# Fitting an antibody to a DUF3247 domain-containing protein

The surface covered on our target, a DUF3247 domain-containing protein, is a patch of strands and neighbouring loops, with hydrophobic side chains lying among charged ones. The binder is an antibody Fv. Every structure and binding outcome here comes from computation, and none from measurement.

Target sequence: MGRQARHVYTDQASIHQLESLVEELPANGHVVLLLKDGSSCDGVVSTRPNVQVFRDAEEREGINATVQLERPDVPEWTRQVWLDQIVRVEHLDSIMASEN

Starting design: VH: EVQLLESGGGLVQPGGSLRLSCAASGFTDDEYIDSWVRQAPGKGLEWVSSINSEDGTTYYADSVKGRFTISRDNSKNTLYLQMNSLRAEDTAVYYCARDTFDPLYIFNSMQVWGQGTTVTVSS VL: QAVLTQPASLSASPGASASLTCTLRSGINVGPYIIYWYQQKPGSPPQYLLRYFSPSLKQQGSGVPSRFSGSKDASANAGILLISGLQSEDEADYYCMIIQDGSKVFGGGTKLTVL

Predicted complex (target, then binder):
Amino acid sequence: MGRQARHVYTDQASIHQLESLVEELPANGHVVLLLKDGSSCDGVVSTRPNVQVFRDAEEREGINATVQLERPDVPEWTRQVWLDQIVRVEHLDSIMASEN
Amino acid sequence: EVQLLESGGGLVQPGGSLRLSCAASGFTDDEYIDSWVRQAPGKGLEWVSSINSEDGTTYYADSVKGRFTISRDNSKNTLYLQMNSLRAEDTAVYYCARDTFDPLYIFNSMQVWGQGTTVTVSS
Amino acid sequence: QAVLTQPASLSASPGASASLTCTLRSGINVGPYIIYWYQQKPGSPPQYLLRYFSPSLKQQGSGVPSRFSGSKDASANAGILLISGLQSEDEADYYCMIIQDGSKVFGGGTKLTVL
Repeated sequence: MGRQARHVYTDQASIHQLESLVEELPANGHVVLLLKDGSSCDGVVSTRPNVQVFRDAEEREGINATVQLERPDVPEWTRQVWLDQIVRVEHLDSIMASEN
Repeated sequence: EVQLLESGGGLVQPGGSLRLSCAASGFTDDEYIDSWVRQAPGKGLEWVSSINSEDGTTYYADSVKGRFTISRDNSKNTLYLQMNSLRAEDTAVYYCARDTFDPLYIFNSMQVWGQGTTVTVSS
Repeated sequence: QAVLTQPASLSASPGASASLTCTLRSGINVGPYIIYWYQQKPGSPPQYLLRYFSPSLKQQGSGVPSRFSGSKDASANAGILLISGLQSEDEADYYCMIIQDGSKVFGGGTKLTVL
């Protein structure tokens, strides 16, 4: 994907927060992402995101991640979202109670 | 607390151009989203355009795409709307609005509004 | 079809409650959206009132009285602004708004008259 990110992170707290978000975004999860800009975006997670190394505009290295959403009823619709922009993940179709 | 003040409105002929400004004063976060919203006489609110101050991403209503350009001068804390190819239906009060910091969420959409500036497009 | 539909007018008595609806177009579910509400009095710019996504993810504007509250009615596919204990100063136009892919979309507004 890209080697560039608007924001990159090296501190332990930010890294733990990104990793926690990865755990909330399993492949095929039907989610609403609540974003820092006060908007939301819903869709189905294409693949579980992973944390990667990026460079920012000042060429500093750090980590971030992206998640891709798709909508089954709109075959060519996709949206990439940076994990550091996600305030909260809500799961839309948790009707099936897990017997885990 | 941020305060917003629009300027640059006036009377212009169809096909003309006008540039609106929105000066912000008070505290400004490192990242914010500014919007232009217009209201034709006796009508409701219509969002026109938005810009993210940090990454420069812009958004436009279909009614203004290709004619209007939103921009910012971060050093002057000023938002602009360049309006070209003006039409009678662009006649409205134009407000600027800013998404502000919310400790529970980073931004809150259009929490702060200016007073508005009036644009009249008439021959 | 408009993305957000609001009734053009609503009247209610002082001390009563008013329930202002903001209905999303067929094919757009209210559940995933944050519903923003704005008040506008004659001759004044709009003012932010509140936003609502869920009971745990809602926010009241600074200085907005607690008698203003938001909710959603999934069966009507609508956001709801409830104003209880109506006062004469609540007479105003009320707009709902959602953000769709970076675009901000307003409803047509409801003129609330307090009799």

Residues are numbered sequentially along each chain, not by an antibody scheme. Each step makes replacements in the template, the best design so far.

## Around the target's loops

Is heavy-chain D99K together with light-chain I99L favourable for binding? Unfavourable, the prediction says, so the template stays. Heavy-chain D99 only grazes target D37, while light-chain I99 rests against target G38 and S39. A lysine near an aspartate sounds attractive, but the variant cannot be placed reliably, and we cannot tell which replacement is responsible.

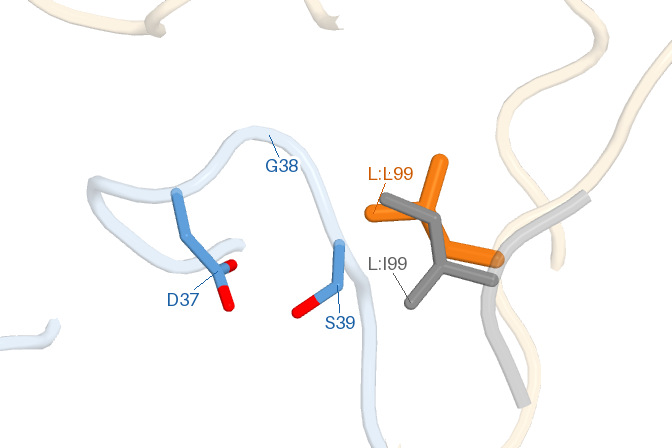
Light-chain I99L beside target D37, G38 and S39, with the old side chain gray, the new one orange and the target's residues blue. Throughout, dashed lines are the polar contacts of just the one model drawn; the discussion ignores those that don't recur across predictions.

With heavy-chain Y105I and light-chain I34N, is binding tightened or loosened? Loosened, as modelled, and neither is kept. Heavy-chain Y105 has no lasting contact, and light-chain I34 just brushes target G38 and S40. The variant has no dependable bound structure, and such slight contacts leave the loss unexplained.

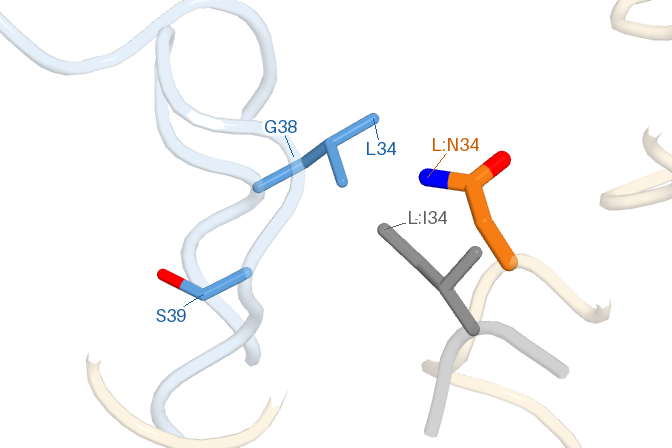
Light-chain I34N near target L34, G38 and S39.

Does the heavy-chain D55W variant bind more tightly than the template? No, predicted binding is essentially unchanged, and aspartate stays. The aspartate lies against target R6. Tryptophan keeps that contact, reaches target H7 and Q85, and hydrogen-bonds to the histidine. Touching more of the target does not necessarily improve a design.

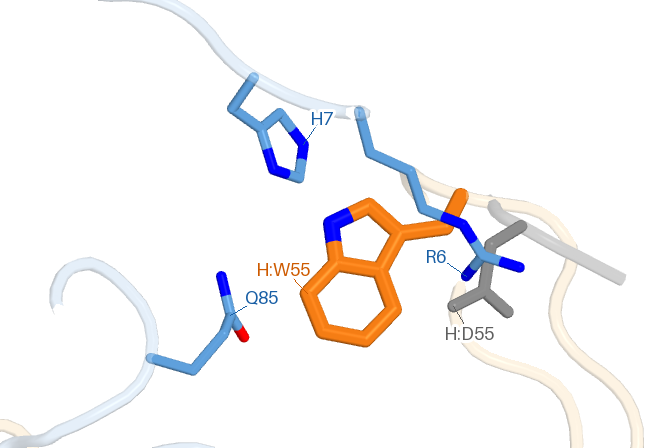
Heavy-chain D55W with target R6, H7 and Q85.

Is heavy-chain L104V with light-chain I99R favourable or unfavourable? Strongly unfavourable for computed binding, so both are dropped. Heavy-chain L104 makes no regular contact, whereas light-chain I99 sits on target G38 and S39. A long, charged arginine may fit poorly there, but the variant has no trustworthy placement and the two effects cannot be separated.

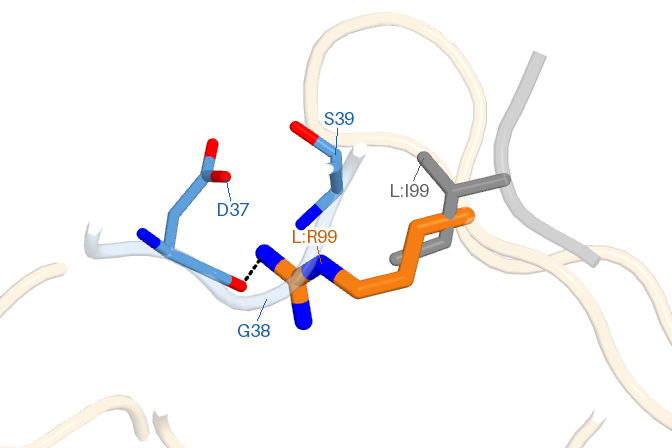
Light-chain I99R beside target D37, G38 and S39.

## The strand face and its neighbouring loop

Does light-chain P32T tighten binding or loosen it? It is predicted to tighten it, and this variant becomes the template. Both residues lie against target V32 and D42 and make a backbone hydrogen bond to target S40. The contacts therefore do not explain the gain; perhaps removing proline's ring lets the loop settle more comfortably.

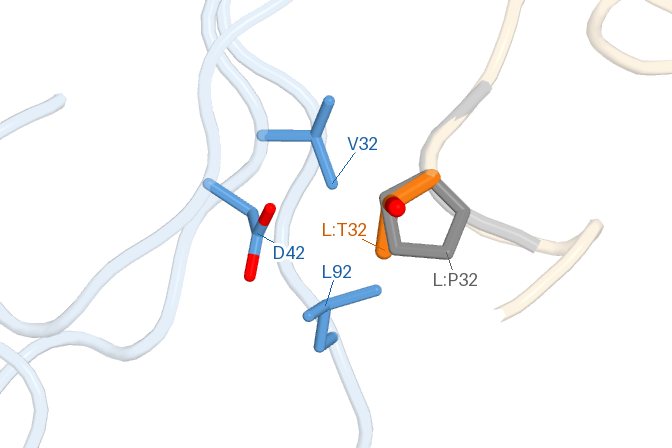
Light-chain P32T with target V32, D42 and L92.

Does heavy-chain I33V give tighter binding than this new template? No, the computed result is about the same, and isoleucine remains. It leans on target D37, which valine, one carbon shorter, no longer touches consistently. That contact seems to contribute little.

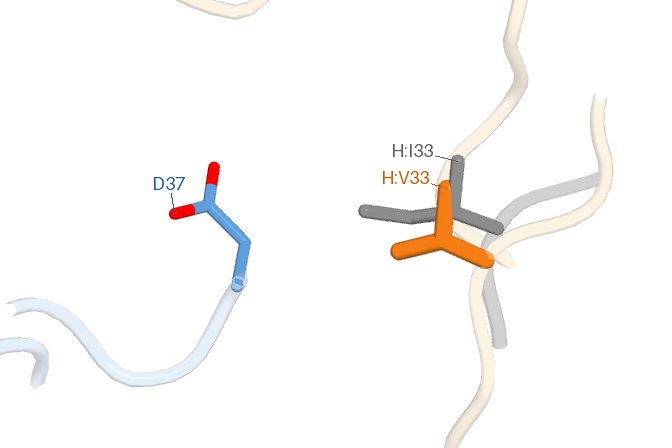
Heavy-chain I33V next to target D37.

Is light-chain F53E favourable for binding? It is predicted to be very unfavourable, and is discarded. The phenylalanine covers target V32, L34 and E90, and the variant finds no convincing bound position. A plausible reading is that glutamate gives up hydrophobic packing while bringing a negative charge close to another.

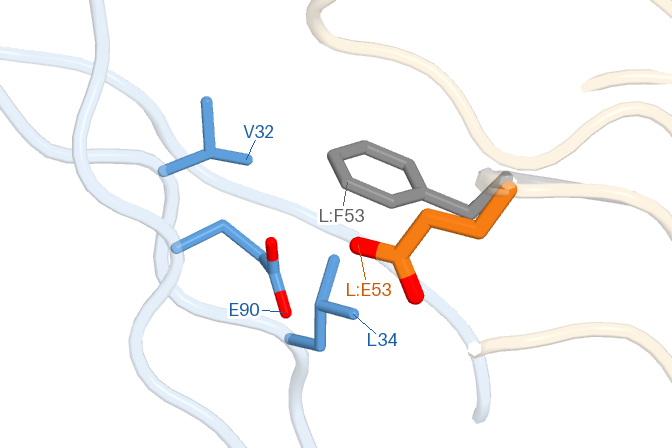
Light-chain F53E, laid onto the earlier design's pose, with target V32, L34 and E90.

With light-chain T32D, is binding tightened or loosened? Greatly loosened, according to the model, so threonine stays. It contacts target V32, S40 and D42, while the aspartate variant cannot be positioned with confidence. Proline and threonine are both uncharged, which suggests that repulsion from target D42 may be the trouble.

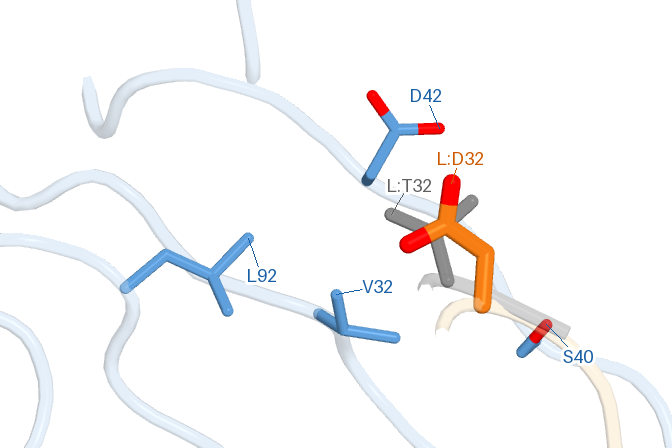
Light-chain T32D among target V32, S40, D42 and L92.

Does the light-chain F53M variant bind more tightly than the template? No, predicted binding is far weaker, and phenylalanine is retained. No reliable complex emerges to show methionine taking over the contacts with target V32, L34 and E90. Since both glutamate and methionine fare badly, charge cannot be the whole story: this patch probably prefers a broad, rigid ring.

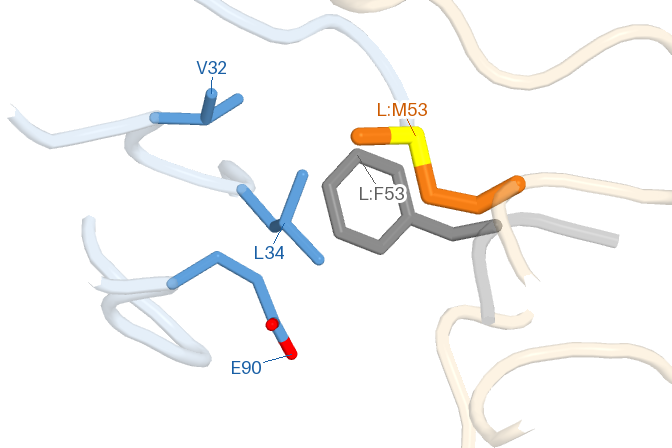
Light-chain F53M facing target V32, L34 and E90.

## CDR-H3 and CDR-L1

Is heavy-chain F101L with light-chain G31R favourable or unfavourable? Highly favourable for modelled binding, and both enter the template. At heavy-chain 101, phenylalanine hardly reaches target K36, but leucine settles against it; a lysine's long hydrocarbon stem can suit a nonpolar partner. At light-chain 31, neither glycine nor arginine holds a steady contact. The new packing may help, but neither replacement is tested alone, so the credit belongs to the pair.

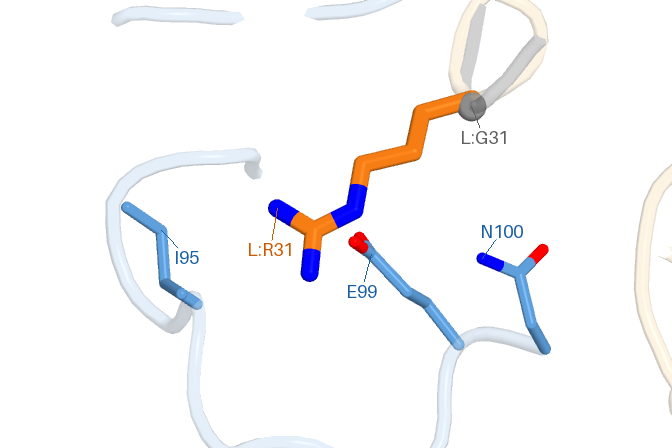
Light-chain G31R shown with target I95, E99 and N100.

Does light-chain I34Y tighten or loosen binding? It loosens it sharply in the prediction, and is not kept. In this template the isoleucine touches target L34, and so does tyrosine, while heavy-chain T57 gains a hydrogen bond to target R6. These contacts do not account for the loss, though the larger side chain may crowd its surroundings.

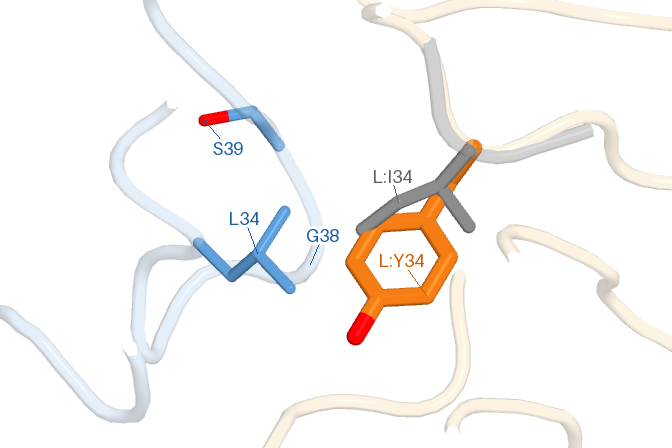
Light-chain I34Y near target L34, G38 and S39.

Does the heavy-chain F107P variant hold the target more tightly? No, computed binding is weaker, and the template stands. Phenylalanine lies along target K36 and D37, and its backbone hydrogen-bonds to the backbone of that lysine. Proline touches both residues and target G38, but the bond disappears. Proline has no backbone NH to donate, a likely cause of the setback. Elsewhere, heavy-chain E54 loses its hydrogen bond to target H7, heavy-chain T57 gains one to target R6, and light-chain F53 reaches target I95.

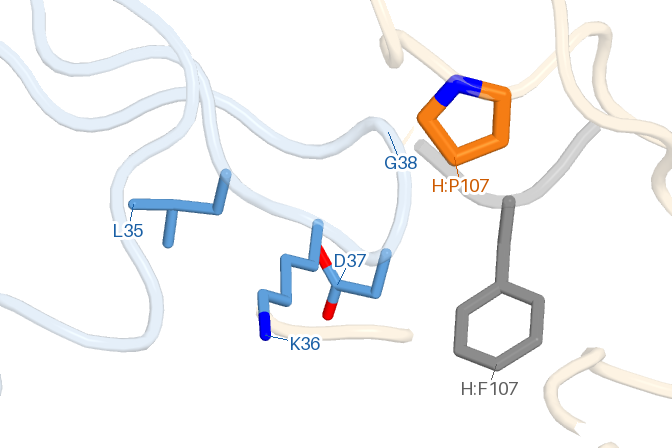
Heavy-chain F107P with target L35, K36, D37 and G38.

## CDR-L2 and the heavy-chain loops

Is light-chain L57F favourable for binding? Yes, by prediction, and it joins the template. Leucine meets target L34, R88 and E90; phenylalanine meets target L34, V87 and R88, more hydrophobic company that may suit its ring. Light-chain S56 also gains a backbone hydrogen bond to target R88, light-chain I34 reaches target S40, and heavy-chain I106 trades target V87 for G38.

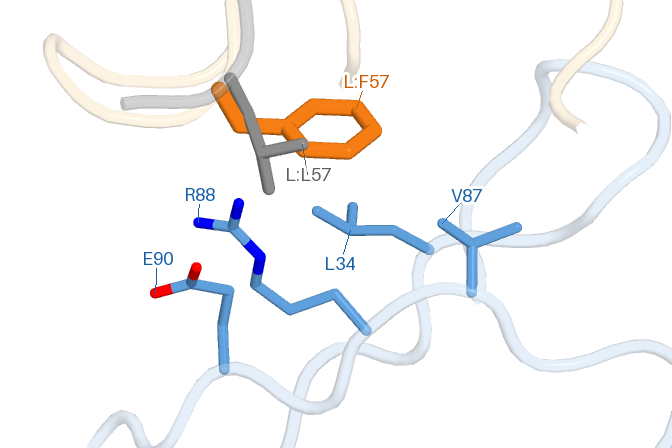
Light-chain L57F with target L34, V87, R88 and E90.

With heavy-chain E54M and light-chain F57L, is binding tightened or loosened? Loosened, as computed, so neither is adopted. The glutamate hydrogen-bonds to target H7 and has a backbone hydrogen bond with target R6, whereas methionine merely skims that arginine. Leucine keeps target L34 and R88 but gives up V87. Undoing the previous step probably costs something, so the methionine's own share is uncertain.

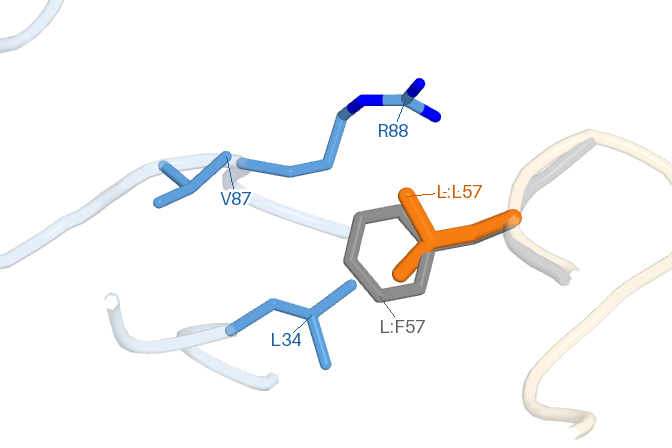
Light-chain F57L beside target L34, V87 and R88.

Does the variant with heavy-chain F107Y and light-chain F57Y bind more tightly? No, modelled binding hardly moves, and both phenylalanines stay. Heavy-chain Y107 keeps the backbone bond to target K36 and the contact with target D37, but stops packing against the lysine. Light-chain Y57 retains only target L34. Heavy-chain E31 and L101 also lose their salt bridge and packing, respectively, with target K36. The contacts do not explain why this costs so little, though the surviving backbone bond may help.

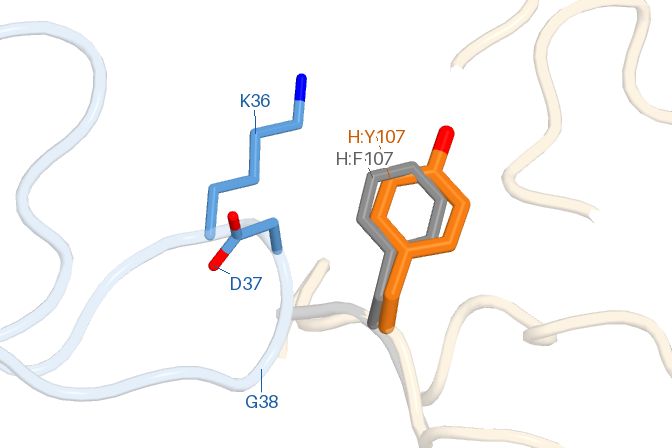
Heavy-chain F107Y with target K36, D37 and G38.

Is heavy-chain L104K favourable or unfavourable? Neither; it looks neutral in the prediction, and leucine stays. Both side chains only brush target V87, so the added charge probably has little to gain or disturb.

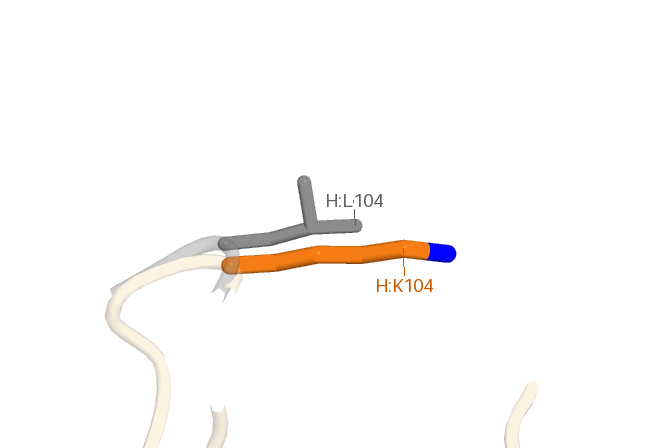
Heavy-chain L104K, with no target residue close enough to be drawn.

## The whole interface

The best design carries heavy-chain F101L and light-chain G31R/P32T/L57F, and its predicted binding is far better than that of the start.

Final design: VH: EVQLLESGGGLVQPGGSLRLSCAASGFTDDEYIDSWVRQAPGKGLEWVSSINSEDGTTYYADSVKGRFTISRDNSKNTLYLQMNSLRAEDTAVYYCARDTLDPLYIFNSMQVWGQGTTVTVSS VL: QAVLTQPASLSASPGASASLTCTLRSGINVRTYIIYWYQQKPGSPPQYLLRYFSPSFKQQGSGVPSRFSGSKDASANAGILLISGLQSEDEADYYCMIIQDGSKVFGGGTKLTVL

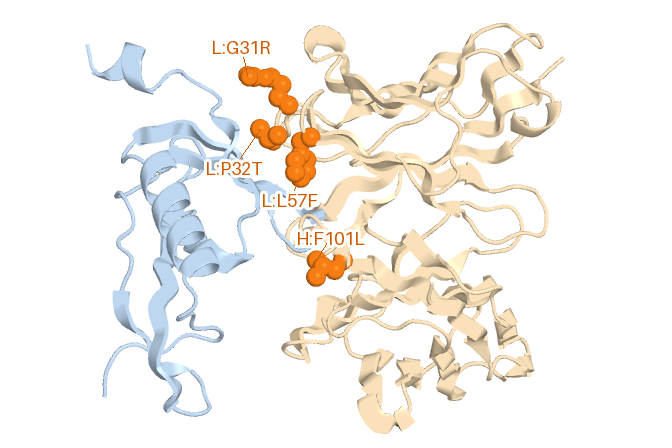
The final complex, with the target pale blue, the binder pale orange and the side chains that differ from the start as orange spheres.

So what does this target want? On its strands, the predictions favour aromatic rings: light-chain F53 over target V32 and L34, and light-chain F57 over target L34, V87 and R88. Beside them they favour a small, uncharged threonine at light-chain 32 and isoleucine at light-chain 34.

At the loop holding target K36 and D37, they favour a heavy-chain 107 that preserves the backbone hydrogen bond, as phenylalanine and tyrosine do, and heavy-chain L101 taken together with light-chain R31. Polar contacts complete the modelled interface, though none is tested alone: heavy-chain E31 with target K36, heavy-chain E54 with target H7, light-chain Y36 with target G38, and light-chain D101 with target R79.

The predictions argue against acids at light-chain 32 or 53, methionine at light-chain 53, tyrosine at light-chain 34 and proline at heavy-chain 107. Light-chain I99 looks safest left alone, although that evidence comes only from paired replacements. The single replacements tried at heavy-chain 33, 55 and 104 make little predicted difference.